Target, Holliday junction resolvase: MVMKGGKPALARDFGVRSRALEHARWRFLSIDPGDEHVGLAEFERKADGVWYCVWAGEMTPEVFLPWFVEGLKMDRWEHVVVESWHLFPESAKFYVGSDMPTSRLIGSITALAAYIPDEGAWFDDPVVVTLQSPQIKVPTRSILKRRKLRSVAKVLKVSGDHASDAELHGFKYLVDHKLTFENTTQQERRLAAEHPPLTHSHALW

Starting minibinder: MSKEEFERLADLVVSFLQNVKEPTPEEIIKYAKENPDLAPYFLKALLGLGIIKSKEEAEEIYERFKKEVS

The two are predicted to dock like this:
């Protein structure tokens, strides 16, 4: 399990960068890389030990990359989850060359995650980058639908599917690693506190 | 790192992911030799991806790489 022993690692970096870490130490970013639209979702483990999707949004690559660098400099995420097409052996040849801008973005994310954090320690505590197949989105959506969860991207009225696709990748990561995440009651309580009372039925997965 | 060096690192990582089905130390070193000055960053990227399984393995591969290019 990628997160085995993760709590001890969280206790070690509480310097100037750790003010953000004290509020978001157990945080990962999920990315749906696209040519014109980068879907994003942030996941945070709260004090109750439960993971929540706390934000979902969309940026162009030109806005995303500086924002991502800033987040890496602030040690905002210990993990990054990225959609990647190369996990399909039958389709691997078709993805080469046909997704050049998306391939470059995945390369850039990986290179930045290696270069930016911890300038002084070559191999110490790299930001973990998990690549996930696009094919996980349909089964993941079915899980979230059966659990009657809402999409944060839809609650925030983010247009298009890119932000919600990033959410799906983040939840797939949580499912795969058997990490406890919000149930319907927890989600509704948090959403009501953060967004004025309105029906969120349209935001169901 | 310059913009050009960063872009070469990103391209190196993508090329490795697209072309290497069984990432052995030999294949990792082969790719590192294409851009020797980027080798530490390339290995750190592979460690972050989990292709290199531990810090100790990354250090062993880097030492072997250095001997082969010296």
């Amino acid at each position: 399990m990628v997160m085995k022993g993760g709590k001890p690692a969280l206790a070690r970096d509480f310097g100037v960068r750790s003010r953000a870490l004290e509020h978001a130490r157990w945080r990962f970013l999920s990315i749906d890389p696209g040519d014109e639209h980068v879907g994003l979702a942030e996941f945070e483990r709260k004090a109750d030990g439960v993971w929540y999707c706390v934000w979902a949004g969309e940026m162009t690559p030109e806005v995303f990359l500086p924002w991502f660098v800033e987040g890496l400099k602030m040690d905002r995420w210990e993990h990054v989850v990225v959609e990647s097409w190369h996990l399909f052996p039958e389709s691997a040849k078709f993805y080469v060359g046909s997704d050049m801008p998306t391939s470059r973005l995945i390369g850039s994310i990986t290179a930045l995650a290696a270069y930016i954090p911890d300038e002084g320690a070559w191999f110490d505590d790299p930001v973990v980058v998990t690549l996930q197949s696009p094919q996980i989105k349909v089964p993941t959506r079915s899980i979230l639908k059966r659990r009657k969860l809402r999409s944060v991207a839809k609650v925030l009225k983010v247009s298009g599917d890119h932000a919600s696709d990033a959410e799906l990748h983040g939840f797939k990561y949580l499912v795969d690693h058997k990490l406890t995440f919000e149930n319907t009651t927890q989600q509704e309580r948090r959403l009501a506190a953060e967004h004025p009372p309105l029906t969120h039925s349209h935001a169901l997965w | 790192m310059s913009k050009e060096e960063f872009e070469r690192l990103a391209d190196l990582v993508v090329s490795f992911l697209q072309n290497v089905k069984e990432p052995t130390p030999e294949e990792i070193i082969k790719y590192a030799k294409e851009n020797p000055d980027l080798a530490p960053y390339f290995l750190k990227a592979l460690l972050g991806l989990g292709i290199i399984k531990s810090k100790e393995e990354a250090e062993e591969i880097y030492e072997r790489f250095k001997k082969e290019v010296s």

All structures and binding outcomes here are computed predictions, not measurements.

## Step 1

Problem: What does Y41N do in binder helix 3?

Solution: Predicted affinity falls sharply, so the parent, the best design so far, stays. Binder Tyr41 rests against target Tyr115, and the smaller, polar asparagine probably cannot replace that ring contact. The variant has no reliable pose.

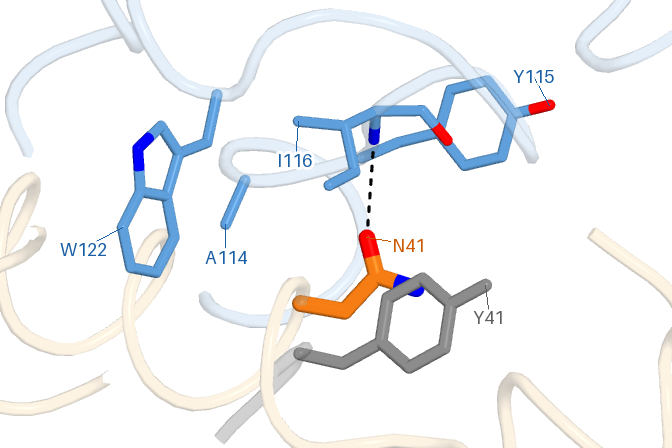
Y41N near target Ala114, Tyr115 and Trp122, with the old side chain gray, the new one orange and target residues blue. Each close-up shows one of several predicted models, with close polar atoms joined by dashes; the description keeps to bonds found in a majority of the models.

## Step 2

Problem: How does L9W fare in helix 1?

Solution: The modelled interaction gets much weaker, and the change is dropped. Binder Leu9 meets target Ala111. Tryptophan may be too bulky against that helix, though the variant's placement is uncertain.

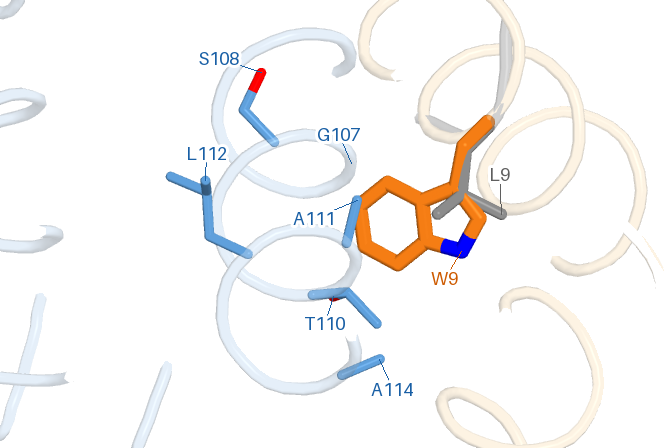
L9W beside target Ser108, Ala111 and Leu112, with the designs superimposed.

## Step 3

Problem: What follows from K55Q and E59D in helix 4?

Solution: Predicted affinity is far lower, so neither is kept. Binder Lys55 touches target Phe123 and forms a salt bridge with target Asp124, while binder Glu59 has no stable contact. Losing the charge pair could matter, but the changes come together and yield no trustworthy pose.

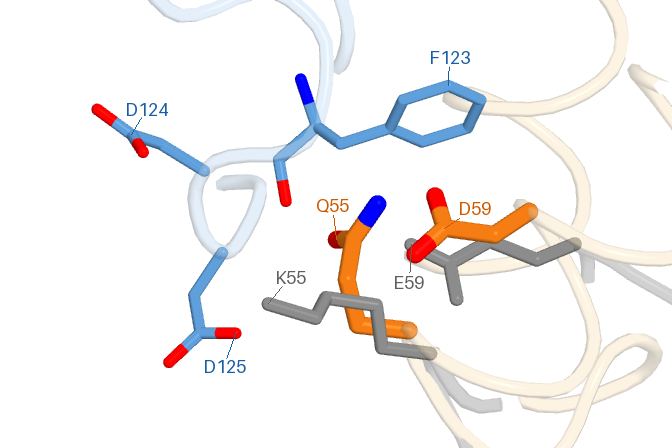
K55Q and E59D near target Phe123, Asp124 and Asp125.

## Step 4

Problem: What about L49Y in helix 3 with Y62W in helix 4?

Solution: Predicted affinity falls steeply, and the parent stays. Binder Leu49 nestles among target Thr110, Val129 and Leu131, whereas binder Tyr62 lacks a consistent partner. Tyrosine might crowd that largely nonpolar patch, but neither change is isolated and the pose is unresolved.

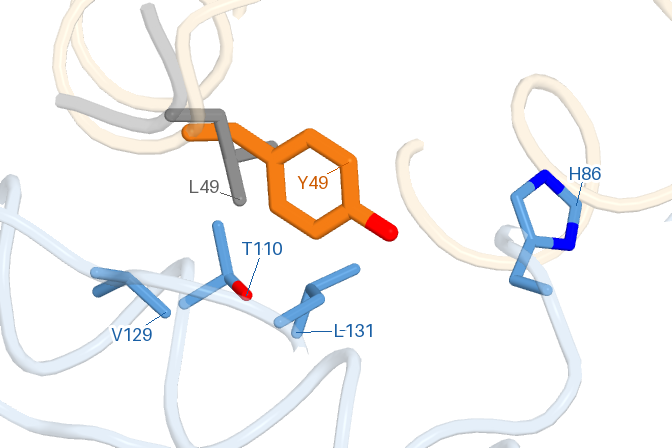
L49Y among target His86, Thr110, Val129 and Leu131.

## Step 5

Problem: How do Q18T in helix 1 and A45V in helix 3 perform?

Solution: The modelled interaction gets far weaker, and both are discarded. Binder Gln18 hydrogen-bonds to target Ser103, and binder Ala45 grazes target Thr110 and Ala114. Threonine may be too short or valine too large; there is no dependable pose to decide.

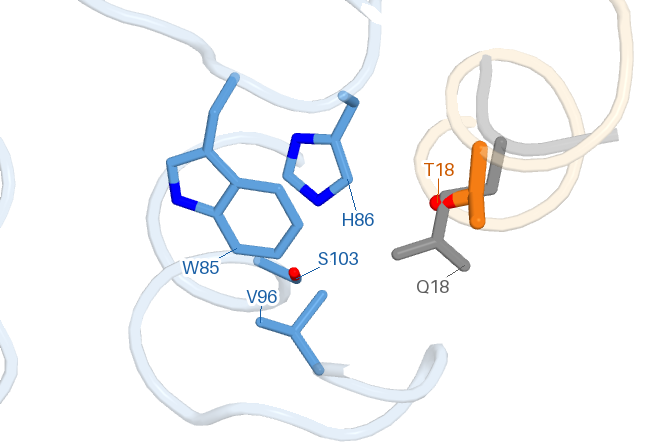
Q18T near target Trp85, His86, Val96 and Ser103.

## Step 6

Problem: What is the effect of L9I in helix 1?

Solution: Predicted affinity is lower, so leucine stays. Both side chains reach target Ala111, and binder Lys44 even gains a salt bridge to target Asp118. The contacts do not explain the decline.

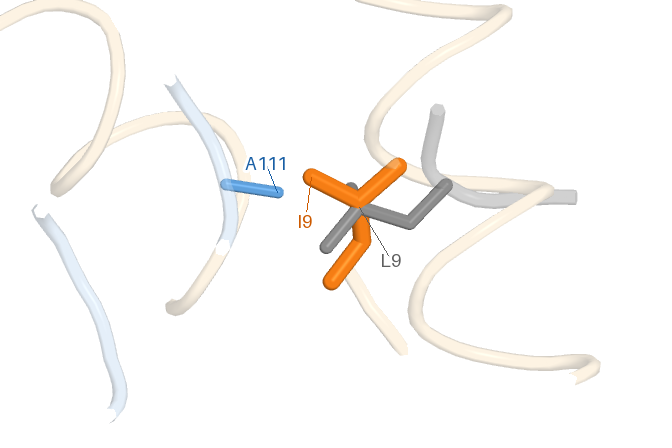
L9I beside target Ala111.

## Step 7

Problem: How does V13I fare in helix 1?

Solution: Predicted affinity rises, and this variant becomes the parent. Binder Val13 touches target Thr110; isoleucine reaches target Ala111 too, and the pose shifts. Its extra carbon plausibly fills space between the helices.

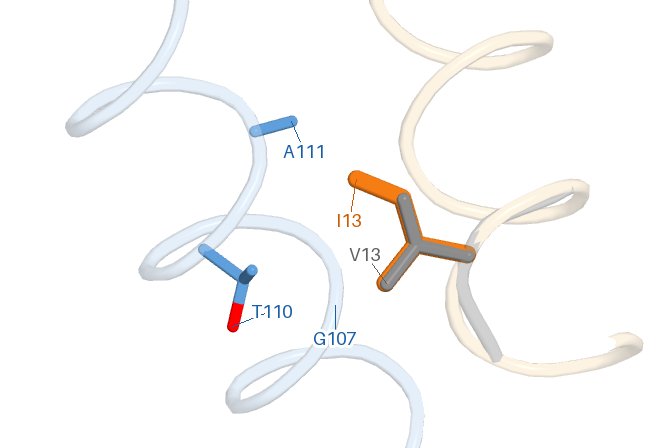
V13I beside target Gly107, Thr110 and Ala111, with the designs superimposed.

## Step 8

Problem: What does A58R do in helix 4?

Solution: The modelled interaction gets stronger, and A58R is carried forward. Alanine has no lasting contact, whereas arginine lies against target Trp122 and hydrogen-bonds to its backbone. A long side chain tipped with hydrogen-bond donors seems to suit this loop. The pose also moves: binder Leu43 meets target Trp122, and binder Gln18 and Lys55 hydrogen-bond to target Ser103 and the Phe123 backbone, respectively.

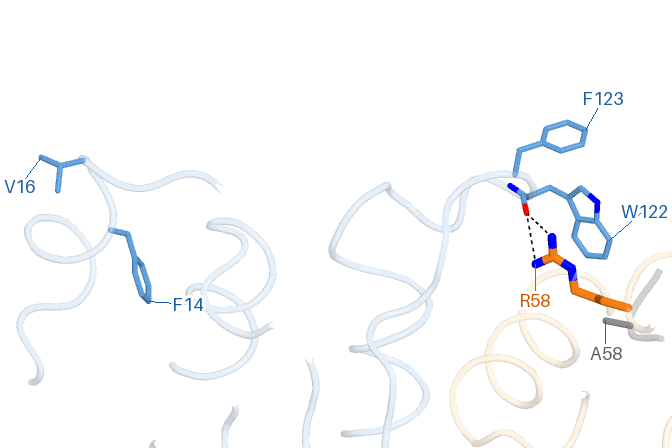
A58R near target Phe14, Val16, Trp122 and Phe123.

## Step 9

Problem: What happens with K21E in a binder loop and E59F in helix 4?

Solution: Predicted affinity is about the same, and the parent stays. Binder position 21 loses a glancing contact with target Pro89. Binder Glu59 by now touches and hydrogen-bonds to target Trp122; phenylalanine does neither.

Elsewhere, binder Tyr41 and Lys44 take over from Leu43 against target Trp122. Binder Tyr41 gains a hydrogen bond to the target's Gly120 backbone, while binder Lys55 loses its bond to target Phe123. These trades may cancel.

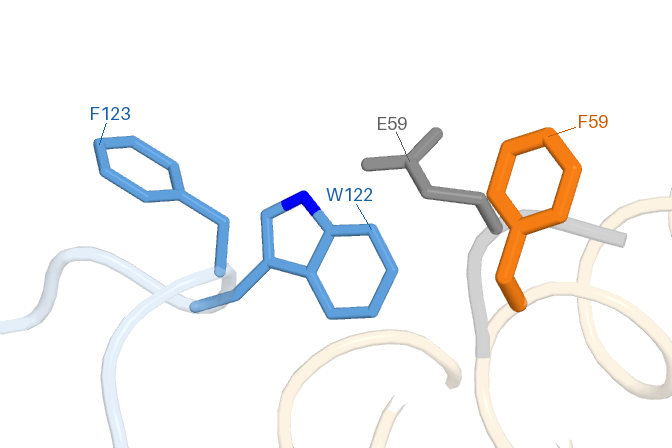
E59F near target Trp122 and Phe123.

## Step 10

Problem: What does the loop change K21E do alone?

Solution: Predicted affinity holds roughly level, and the change is not kept. Only the light touch on target Pro89 disappears, suggesting that it contributes little.

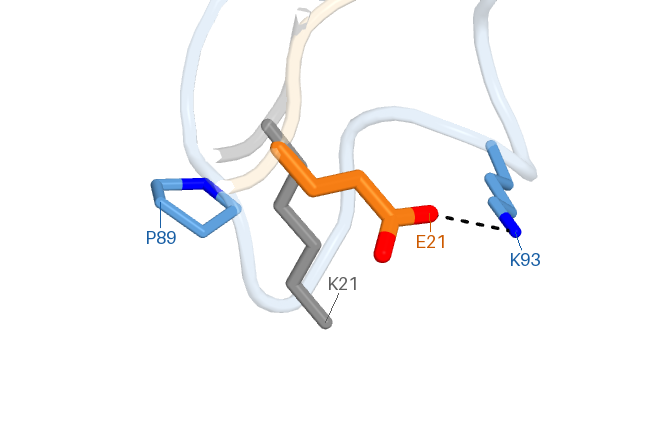
K21E near target Pro89 and Lys93.

## Step 11

Problem: How do Y41K in helix 3 and E59K in helix 4 fare?

Solution: Predicted affinity is much lower, so both are dropped. Binder Lys41 still meets target Tyr115 but misses Gly120, and binder Lys59 loses target Trp122. Binder Lys44 and Lys55 also lose hydrogen bonds to the target backbone at Ala121 and Phe123. A looser hold on this loop may be responsible, though neither change can be singled out.

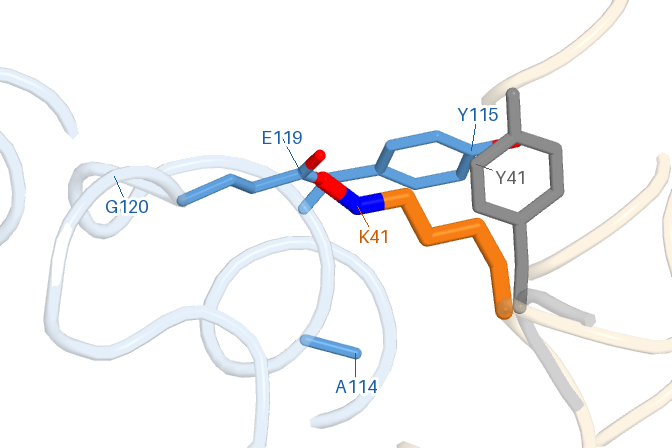
Y41K near target Ala114, Tyr115, Glu119 and Gly120.

## Step 12

Problem: What follows from F6I in helix 1 with E59F in helix 4?

Solution: Predicted affinity is higher, and both enter the parent. Binder Phe6 touches target Ser108, Ala111 and Leu112; isoleucine keeps Leu112 and trades the others for target Tyr115. Binder position 59 again lets go of target Trp122, and the trades involving binder Tyr41, Leu43, Lys44 and Lys55 recur.

Since steps 9 and 10 suggest E59F is roughly neutral, a better fit by the compact isoleucine is plausible, but F6I is never tested alone.

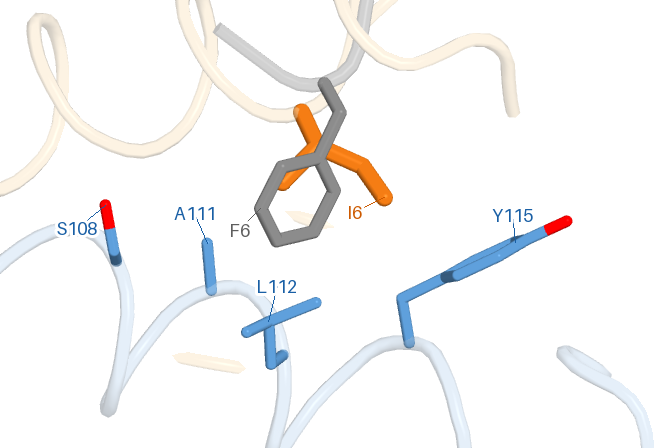
F6I beside target Ser108, Ala111, Leu112 and Tyr115.

## Step 13

Problem: What about Y41I in helix 3 with R58M in helix 4?

Solution: The modelled interaction is essentially unchanged, and the parent stays. Binder Ile41 meets target Ala114 and Tyr115, giving up Gly120 and Trp122. Binder Met58 still touches target Trp122 but lacks arginine's hydrogen bonds, which now span the target backbone at Trp122, Phe123 and Asp124.

Other contacts may compensate. Binder Phe59 replaces Lys44 against target Trp122, while binder Lys44 and Lys55 bond to the target backbone at Asp124 and Phe123.

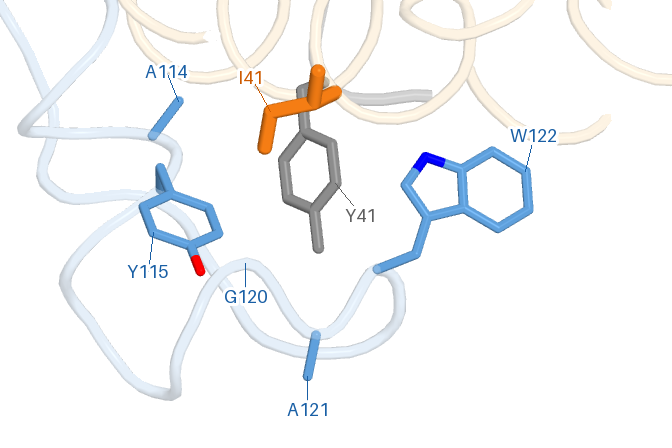
Y41I near target Ala114, Tyr115, Gly120 and Trp122.

## Step 14

Problem: How does L9V perform in helix 1?

Solution: Predicted affinity falls a long way, and leucine is retained. Valine still touches target Ala111, so the contacts offer no explanation. Alongside L9I and L9W, this suggests a need for leucine's particular shape, and perhaps its greater tendency to form helices.

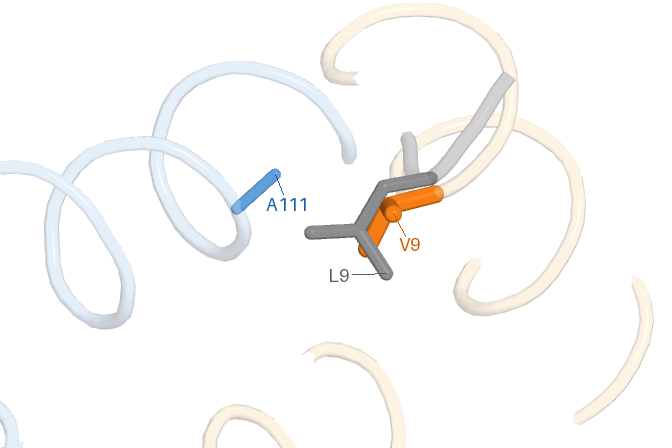
L9V beside target Ala111.

## Step 15

Problem: What is the effect of K44F in helix 3?

Solution: The modelled interaction gets much weaker, so lysine stays. Binder Lys44 lies against target Ala114, Trp122 and Pro126 and hydrogen-bonds to the target backbone at Ala114 and Ala121. Phenylalanine touches target Ala114, Asp125 and Pro126, but its ring cannot donate those bonds, a likely cause. Binder Tyr41 also loses target Gly120 and Trp122, and binder Arg58 no longer leans on target Phe123.

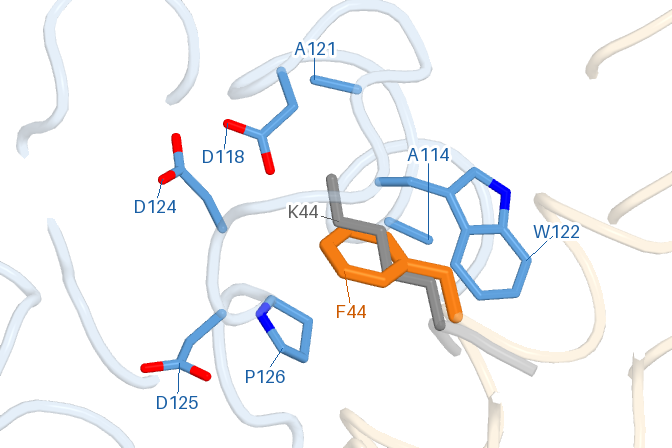
K44F near target Ala114, Ala121, Trp122, Asp125 and Pro126.

## What the predictions favor

The best design carries F6I, V13I, A58R and E59F, and its predicted affinity is far higher than the starting design's.

Final sequence: MSKEEIERLADLIVSFLQNVKEPTPEEIIKYAKENPDLAPYFLKALLGLGIIKSKEERFEIYERFKKEVS

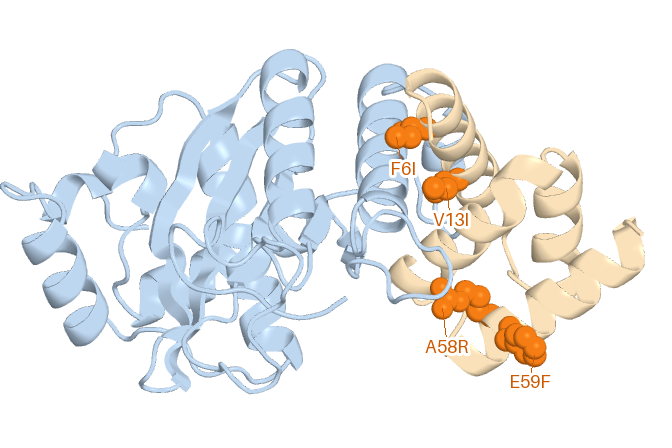
The final complex, with the target pale blue, the binder pale orange and side chains that differ from the start as orange spheres.

Against the target helix around Thr110 to Tyr115, the predictions favor medium-sized aliphatic side chains: binder Leu9, Ile13 and probably Ile6. Beside the target strand, binder Gly48 makes a backbone hydrogen bond with target Val129, and binder Leu49 covers the adjacent nonpolar patch.

At the target loop around Trp122, they favor side chains that both pack and donate hydrogen bonds to backbone: binder Lys44, Arg58 and Tyr41, although Ile41 with Met58 is tolerated. Binder Lys55 supplies a positive charge, finally paired with target Asp125, while binder position 21 accepts either charge.

The predictions disfavor tryptophan, isoleucine or valine at binder position 9, asparagine at 41 and phenylalanine at 44. They also disfavor K55Q with E59D, L49Y with Y62W, Q18T with A45V, and Y41K with E59K, though only as pairs.